# Nanobody variants against ribosome-binding factor A

The target is ribosome-binding factor A from Eubacteriales: MPKTLRSGRLNEEIMREVSDIVKNGMKDPRISQMTSVLRAEVTRDLSFAKVYVSVYGDEAARKDTLEALVAARGYIRSELAKRLSLRRVPALIFVMDDSIEYAIHMSKLIDDVIQDDQHEEE

The starting nanobody, numbered sequentially like the target: QVQLQESGGGLVQPGGSLRLSCAASGTSSRFYAMGWYRQAPGKERELVASIYNGGETDYAESVEGRFTISRDNVKNTLYLQMNSLKPEDTAMYYCRDFLRESWGQGTQVTVSS

Predicted structure:
Amino acid sequence: MPKTLRSGRLNEEIMREVSDIVKNGMKDPRISQMTSVLRAEVTRDLSFAKVYVSVYGDEAARKDTLEALVAARGYIRSELAKRLSLRRVPALIFVMDDSIEYAIHMSKLIDDVIQDDQHEEE
Amino acid sequence: QVQLQESGGGLVQPGGSLRLSCAASGTSSRFYAMGWYRQAPGKERELVASIYNGGETDYAESVEGRFTISRDNVKNTLYLQMNSLKPEDTAMYYCRDFLRESWGQGTQVTVSS
């Protein structure tokens, strides 16, 4: 195996495990059920992992979810370390992906589904 | 894109105080996670304080109780209040935007023995 694949795998493992922890391992009612972990990016010095999340919902749901995740970052990091069997994992930075780009992407995805349905009727 | 500029360093006697500032400029309207690092001569750069977009903070054990990180979202400025300074706090201090992985130029803090 190429030696460089470990960093790419770490990003994917962090994304998967954090997604599961947020979905199934937390009981905080501030965390919206429409929360998705989109990706994780570990910094080059391995000190932080940027965890990009999205919340489909209003501004209050997004704010509450982000606050809950940030407050729980130590707990989530500890759970992540257990799941990856590592003594140390990067500290977590939660980034809300509520940019215009994400909104446009979701709008295009919905439009594409509607367009495909119309083509199938023809 | 963000540009970071530190200020407030200088020469201070042991037991004294300094307040460092890090002004952020550019197109960003949102801080997510920021921190202060320091690098003493002959040593590796170390993280001393961090602040997250929920306002939560972390400190290195060596500065806890003496240093306070804070931010002003209106001015886009990060602060480090350093109290009870010791000669071992002598270092170049850098601010960092963790999301954008950007560094400031650094400001020198010298605590004379």

All structures and outcomes here are computed predictions, and none is an experimental measurement.

## 1. Gly54Leu and Phe98Ile

With Gly54Leu in CDR2 and Phe98Ile in CDR3, predicted binding improves greatly. The starting nanobody cannot be placed reliably on the target, but this variant can. Leu54 rests against the target's helical Glu67 and Val70, and Ile98 against its strand residue Phe48. Both offer aliphatic surface to largely nonpolar partners, though their contributions cannot be separated. This becomes the working design.

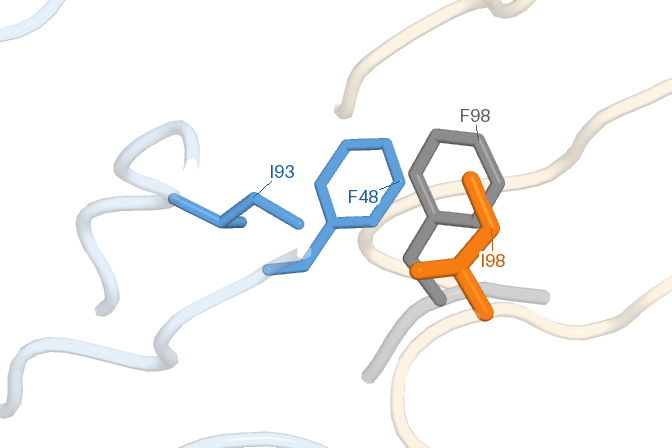
Phe98Ile beside target Phe48 and Ile93, with the old side chain gray, the new one orange and target residues blue. The close-ups each come from a single predicted structure, whose polar contacts are dashed; a bond that most other predictions lack is treated as absent in the text.

## 2. Ala33Pro and Asp58Ser

The variant carrying Ala33Pro in CDR1 and Asp58Ser in CDR2 is predicted to be a much weaker binder. In the working design, Ala33 lies against target Ile93 and Asp58 forms a salt bridge with target Arg73; now no dependable pose emerges. Proline constrains the backbone and serine removes the charge, so either could be responsible. Neither edit is kept.

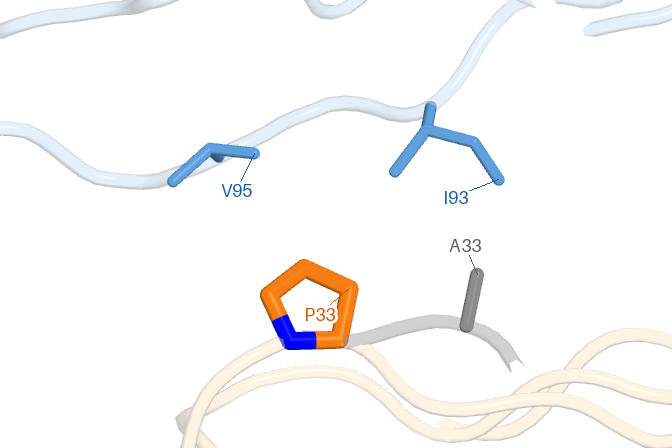
Ala33Pro with target Ile93 and Val95.

## 3. Tyr32Arg

Next is Tyr32Arg in CDR1, which gives a far looser predicted binder than the working design. The tyrosine packs against target Val95, whereas the arginine variant has no clear placement. A flexible, charged side chain is probably a poor substitute for a ring on this hydrophobic strand. Tyr32 stays.

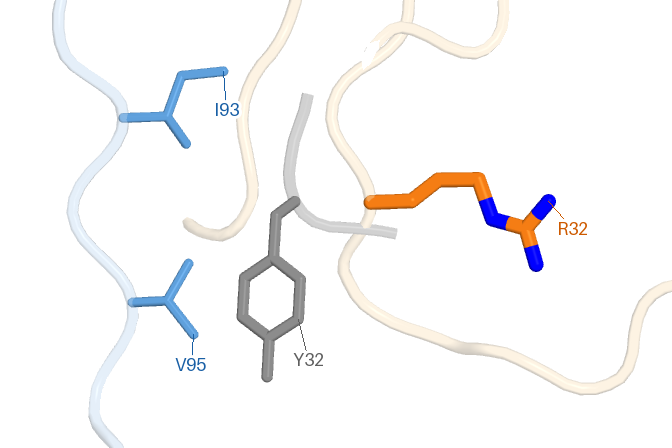
Tyr32Arg with target Ile93 and Val95.

## 4. Ile98Thr

Ile98Thr sharply weakens predicted binding. The packing against target Phe48 gives way to an uncertain pose. Threonine keeps isoleucine's β-branch but is smaller and carries a hydroxyl, which suggests that branching alone is not enough beside this aromatic ring. The edit is dropped.

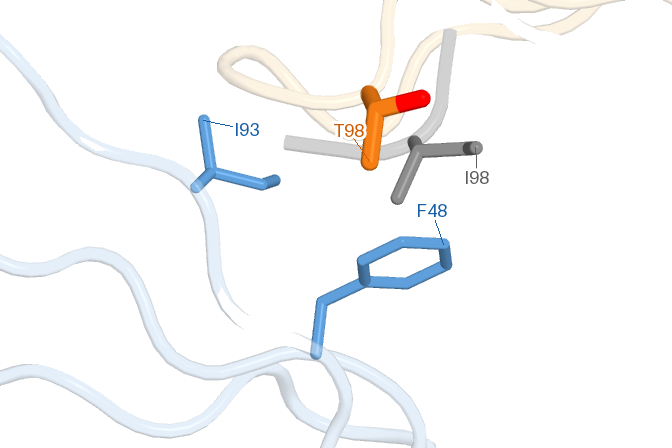
Ile98Thr with target Phe48 and Ile93.

## 5. Ile98Ala

Predicted affinity after Ile98Ala stands far below that of the working design. Again the nanobody has no settled position. Alanine is nonpolar but probably too short to cover target Phe48 as isoleucine does. Together with the threonine result, this argues for hydrophobic bulk here, and Ile98 remains.

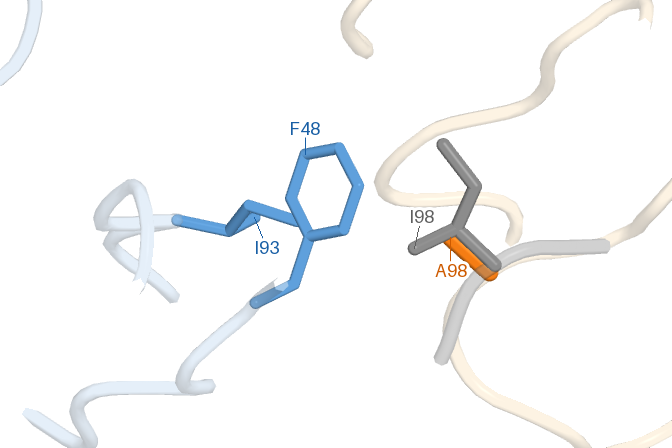
Ile98Ala, laid onto the earlier design's pose, with target Phe48 and Ile93.

## 6. Tyr52Ile and Ile98Pro

With Tyr52Ile in CDR2 and Ile98Pro in CDR3, predicted binding deteriorates severely. The binder's Tyr52 ordinarily lies against target Phe48 and Ile93, with Ile98 also on Phe48, but this variant yields no trustworthy complex. Losing the aromatic ring or constraining CDR3 could each disturb that hydrophobic cluster. Both edits are discarded.

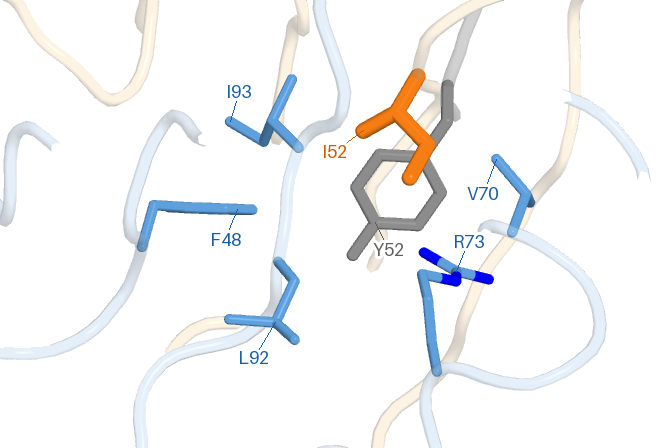
Tyr52Ile with target Phe48, Val70, Arg73 and Ile93.

## 7. Ala33Pro and Ile98Leu

Built from the working design, the Ala33Pro and Ile98Leu variant is predicted to bind much more weakly. Ala33 on target Ile93 and Ile98 on target Phe48 are replaced, and the pose becomes indeterminate. Leucine is a conservative change and Pro33 also appears in variant 2, so suspicion falls on the proline, although neither edit is isolated. The working design stands.

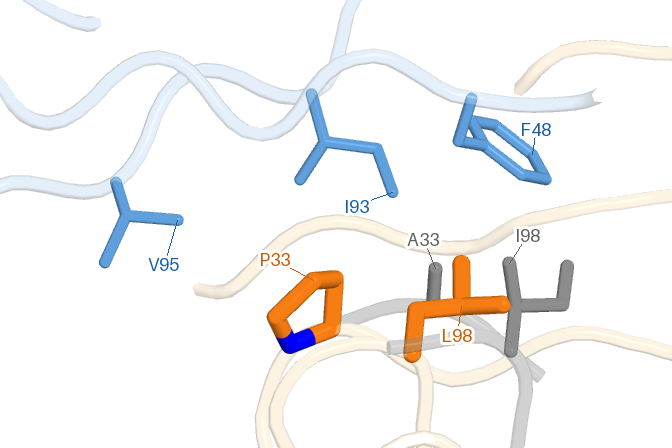
Ile98Leu and Ala33Pro with target Phe48, Ile93 and Val95.

## 8. Arg96Gln and Ile98Glu

Here the edits are Arg96Gln and Ile98Glu, both in CDR3, and the modelled binding is far looser. Arg96 forms a salt bridge with target Asp45, which neutral glutamine cannot reproduce, while glutamate puts a charge where isoleucine meets target Phe48. Either could explain why no reliable pose is found, and neither is carried forward.

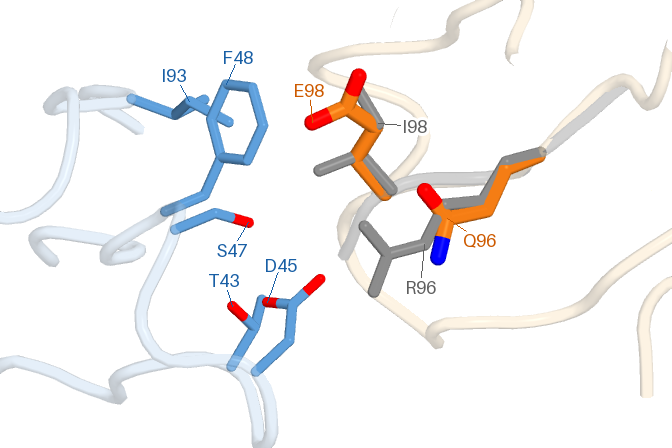
Ile98Glu and Arg96Gln, laid onto the earlier design's pose, with target Asp45, Phe48 and Ile93.

## 9. Asn53Ser and Glu56Trp

Asn53Ser and Glu56Trp, both in CDR2, greatly weaken predicted binding. Asn53 only grazes target Leu66, whereas Glu56 lies against target Val70 and Arg73. The variant cannot be positioned with confidence. A bulky indole replacing an acid beside that arginine seems the likelier cause, but the serine cannot be cleared. Both edits are set aside.

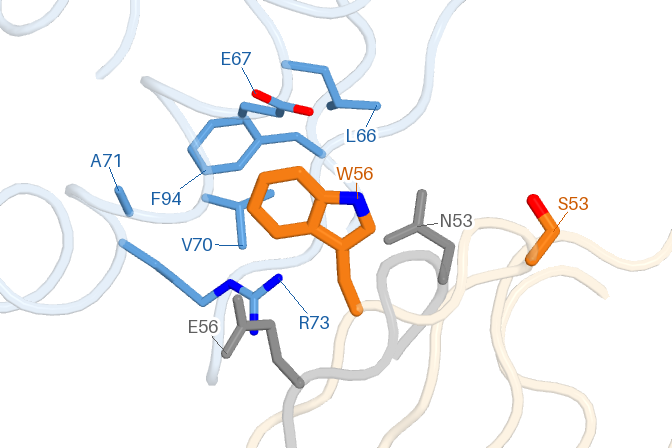
Glu56Trp and Asn53Ser with target Leu66, Val70 and Arg73.

## 10. Leu99Ile

Computed affinity after Leu99Ile in CDR3 stands above that of the working design. Leucine packs on target Lys50 and Ile93. Isoleucine stays on Lys50, adds a backbone hydrogen bond to it, and trades Ile93 for the target's Glu101. The β-branched side chain may favor an extended backbone suited to that bond.

Nearby, the binder's Tyr32 now packs on target Ile93 and Glu101 and hydrogen-bonds to the backbone of target Phe94. The binder's own Glu101 gives up its packing and salt bridge with target Arg44. This variant becomes the working design.

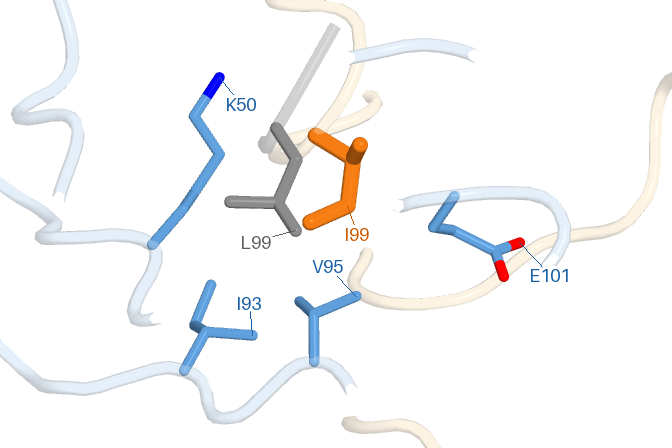
Leu99Ile, with the old binder laid onto the new pose, beside target Lys50, Ile93, Val95 and Glu101.

## 11. Phe31Leu and Asn53Glu

With Phe31Leu in CDR1 and Asn53Glu in CDR2, predicted binding improves. Position 31 has no lasting target contact before or after. Where Asn53 merely brushed target Leu66, Glu53 packs on target Val70, Ile93 and Phe94, forms a salt bridge with Arg73 and hydrogen-bonds to the Phe94 backbone. Its reach and charge are the likely benefit, though it is not tested alone.

The binder's Glu56 also switches from packing on Arg73 to a salt bridge with it. Binder Tyr32 leaves target Glu101, and binder Leu47 leaves target Phe48. Both edits enter the working design.

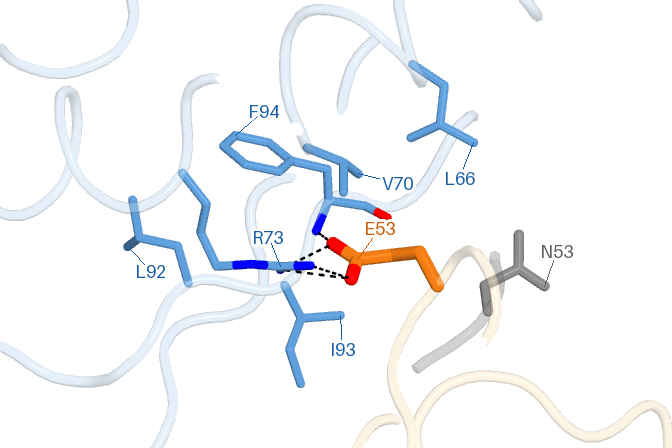
Asn53Glu with target Val70, Arg73, Ile93 and Phe94.

## 12. Tyr52Glu and Ile99Phe

The Tyr52Glu and Ile99Phe variant is predicted to be much the weaker binder. Binder position 52 leaves target Phe48 and Arg73 for Val70. Phe99 keeps the packing and backbone bond at target Lys50 and spreads onto the target's Tyr52 and Val95.

The pose shifts. Binder Leu47 regains target Phe48, while Thr57 gains a backbone hydrogen bond and Asp58 a salt bridge, both with target Arg73. However, Glu53 loses Arg73 and Val70, and Tyr32 loses its bond to target Phe94. The new contacts apparently do not compensate, and neither edit is kept.

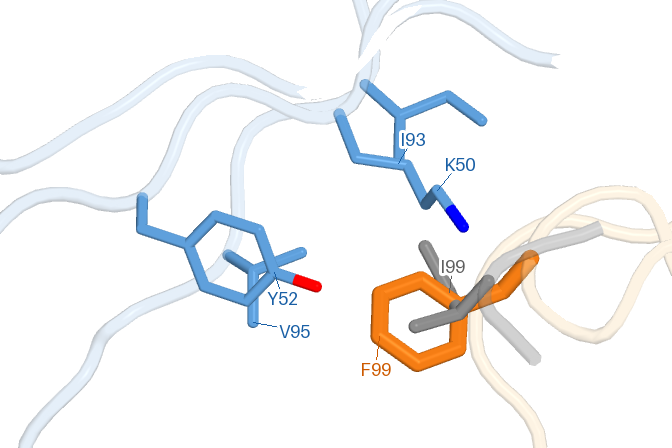
Ile99Phe with target Lys50, Tyr52, Ile93 and Val95.

## 13. Glu53Asn and Ile98Phe

This variant restores two starting residues through Glu53Asn and Ile98Phe, and its predicted binding is far looser. Asn53 keeps the hydrogen bond to the target's Phe94 backbone but loses the Arg73 salt bridge and the packing on Val70, Ile93 and Phe94. Phe98 touches target Phe48 and Ile93, as Ile98 does.

The nanobody moves, with Arg96 gaining a hydrogen bond to target Ser47 and Tyr32 losing its bond to Phe94. The missing charge and the bulkier ring may both contribute. The working design is unchanged.

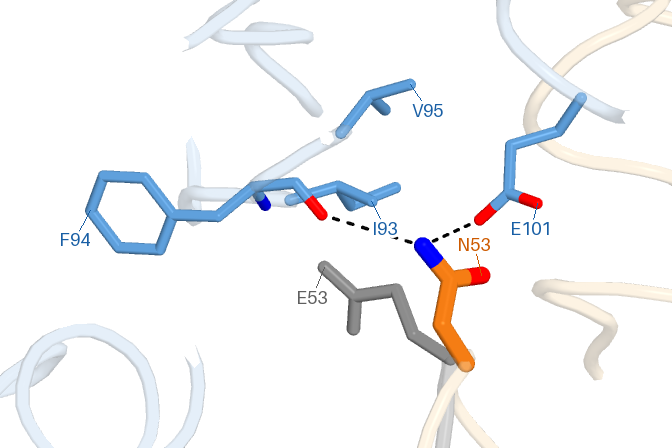
Glu53Asn, with the old binder laid onto the new pose, beside target Ile93, Phe94 and Val95.

## 14. Ile99Glu

Ile99Glu weakens predicted binding by a wide margin. Glutamate retains the packing and backbone bond at target Lys50 and also touches Val95, but forms no salt bridge with the lysine. Tyr32 again loses its bond to target Phe94. An unpaired charge beside hydrophobic strand residues may be costly, and Ile99 stays.

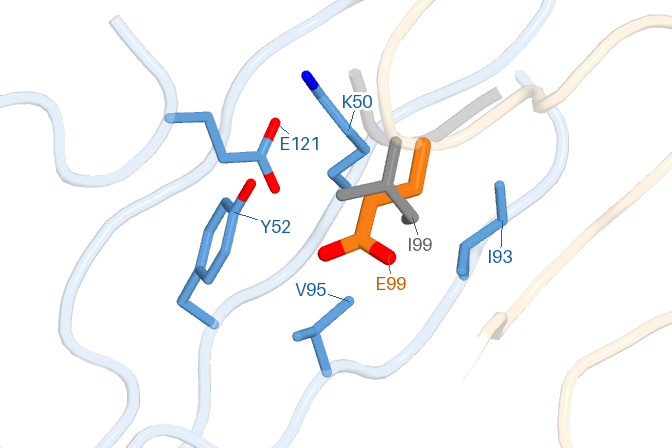
Ile99Glu with target Lys50, Tyr52, Ile93 and Val95.

## 15. Ile99Pro

Modelled affinity after Ile99Pro lies well below that of the working design, a large drop. Proline packs on target Lys50 and Ile93, but the backbone hydrogen bond to Lys50 disappears, plausibly because proline has no amide hydrogen and restricts the chain. The bond from Tyr32 to target Phe94 goes too. The edit is not retained.

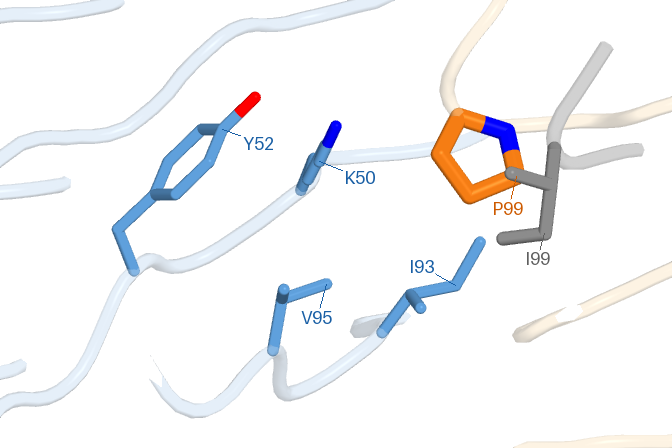
Ile99Pro with target Lys50, Tyr52, Ile93 and Val95.

## 16. Glu53Leu and Ile99Trp

With Glu53Leu and Ile99Trp, predicted binding deteriorates greatly. Leu53 makes no persistent contact, forfeiting glutamate's packing and its links to target Arg73 and Phe94. Trp99 keeps the interactions with target Lys50 and extends over the target's Tyr52, Ile93 and Val95.

The pose is displaced: binder Asp58 takes over the Arg73 salt bridge from Glu56, and Tyr32 loses its bond to Phe94. Broader packing at 99 does not appear to offset these losses, and both edits are dropped.

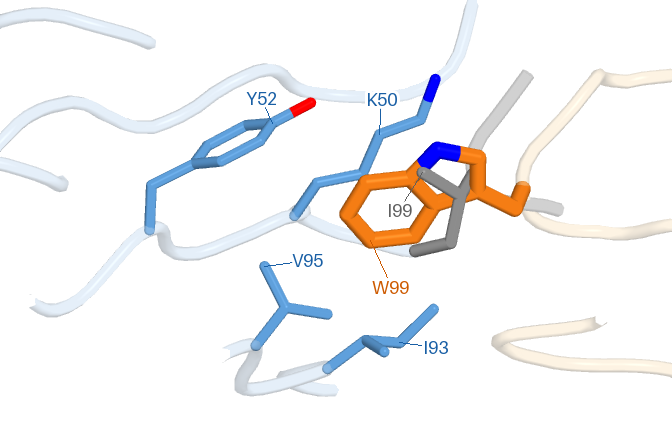
Ile99Trp with target Lys50, Tyr52, Ile93 and Val95.

## What the predictions favor

The best design overall is variant 11, carrying Phe31Leu, Asn53Glu, Gly54Leu, Phe98Ile and Leu99Ile. It has a confidently modelled interface and is predicted to bind far better than the starting nanobody.

Its sequence is: QVQLQESGGGLVQPGGSLRLSCAASGTSSRLYAMGWYRQAPGKERELVASIYELGETDYAESVEGRFTISRDNVKNTLYLQMNSLKPEDTAMYYCRDIIRESWGQGTQVTVSS

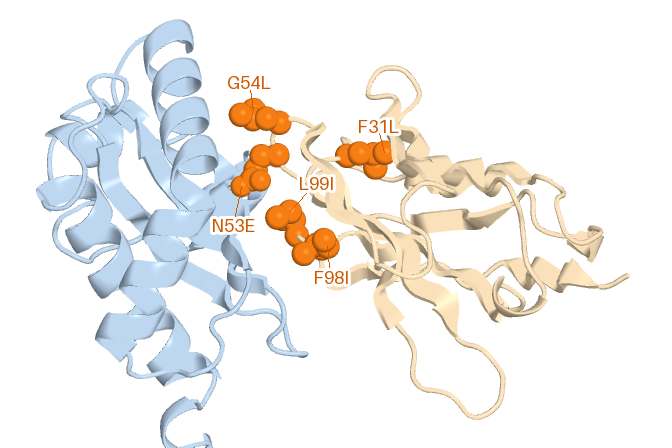
The whole final complex, target pale blue and binder pale orange, with side chains that differ from the start as orange spheres.

On the target's strands, the predictions favor nonpolar cover for Phe48, Ile93 and Val95, supplied by the binder's Tyr32, Ala33, Tyr52 and Ile98. Position 98 appears to need hydrophobic bulk, since threonine and alanine each fare badly. At 99, isoleucine does best of the residues tried, with its backbone bonded to target Lys50. Tyr32's hydrogen bond to the target's Phe94 backbone is a useful sign of fit, as variants 12 to 16 all lose it.

On the helix, the favored arrangement is an aliphatic Leu54 against target Leu66, Glu67 and Val70, with acidic Glu53 and Glu56 paired to Arg73. Elsewhere, binder Arg96 pairs with target Asp45, and binder Glu101 pairs with target Lys50 while contacting Thr43 and the Arg44 backbone.

The predictions argue against arginine at 32, small side chains at 98, and glutamate or proline at 99. Proline at 33 or 98, large aromatics at 56, 98 or 99, and removing Tyr52 or the charged partners of Arg73 and Asp45 also look unfavorable, although those changes appear only alongside other edits.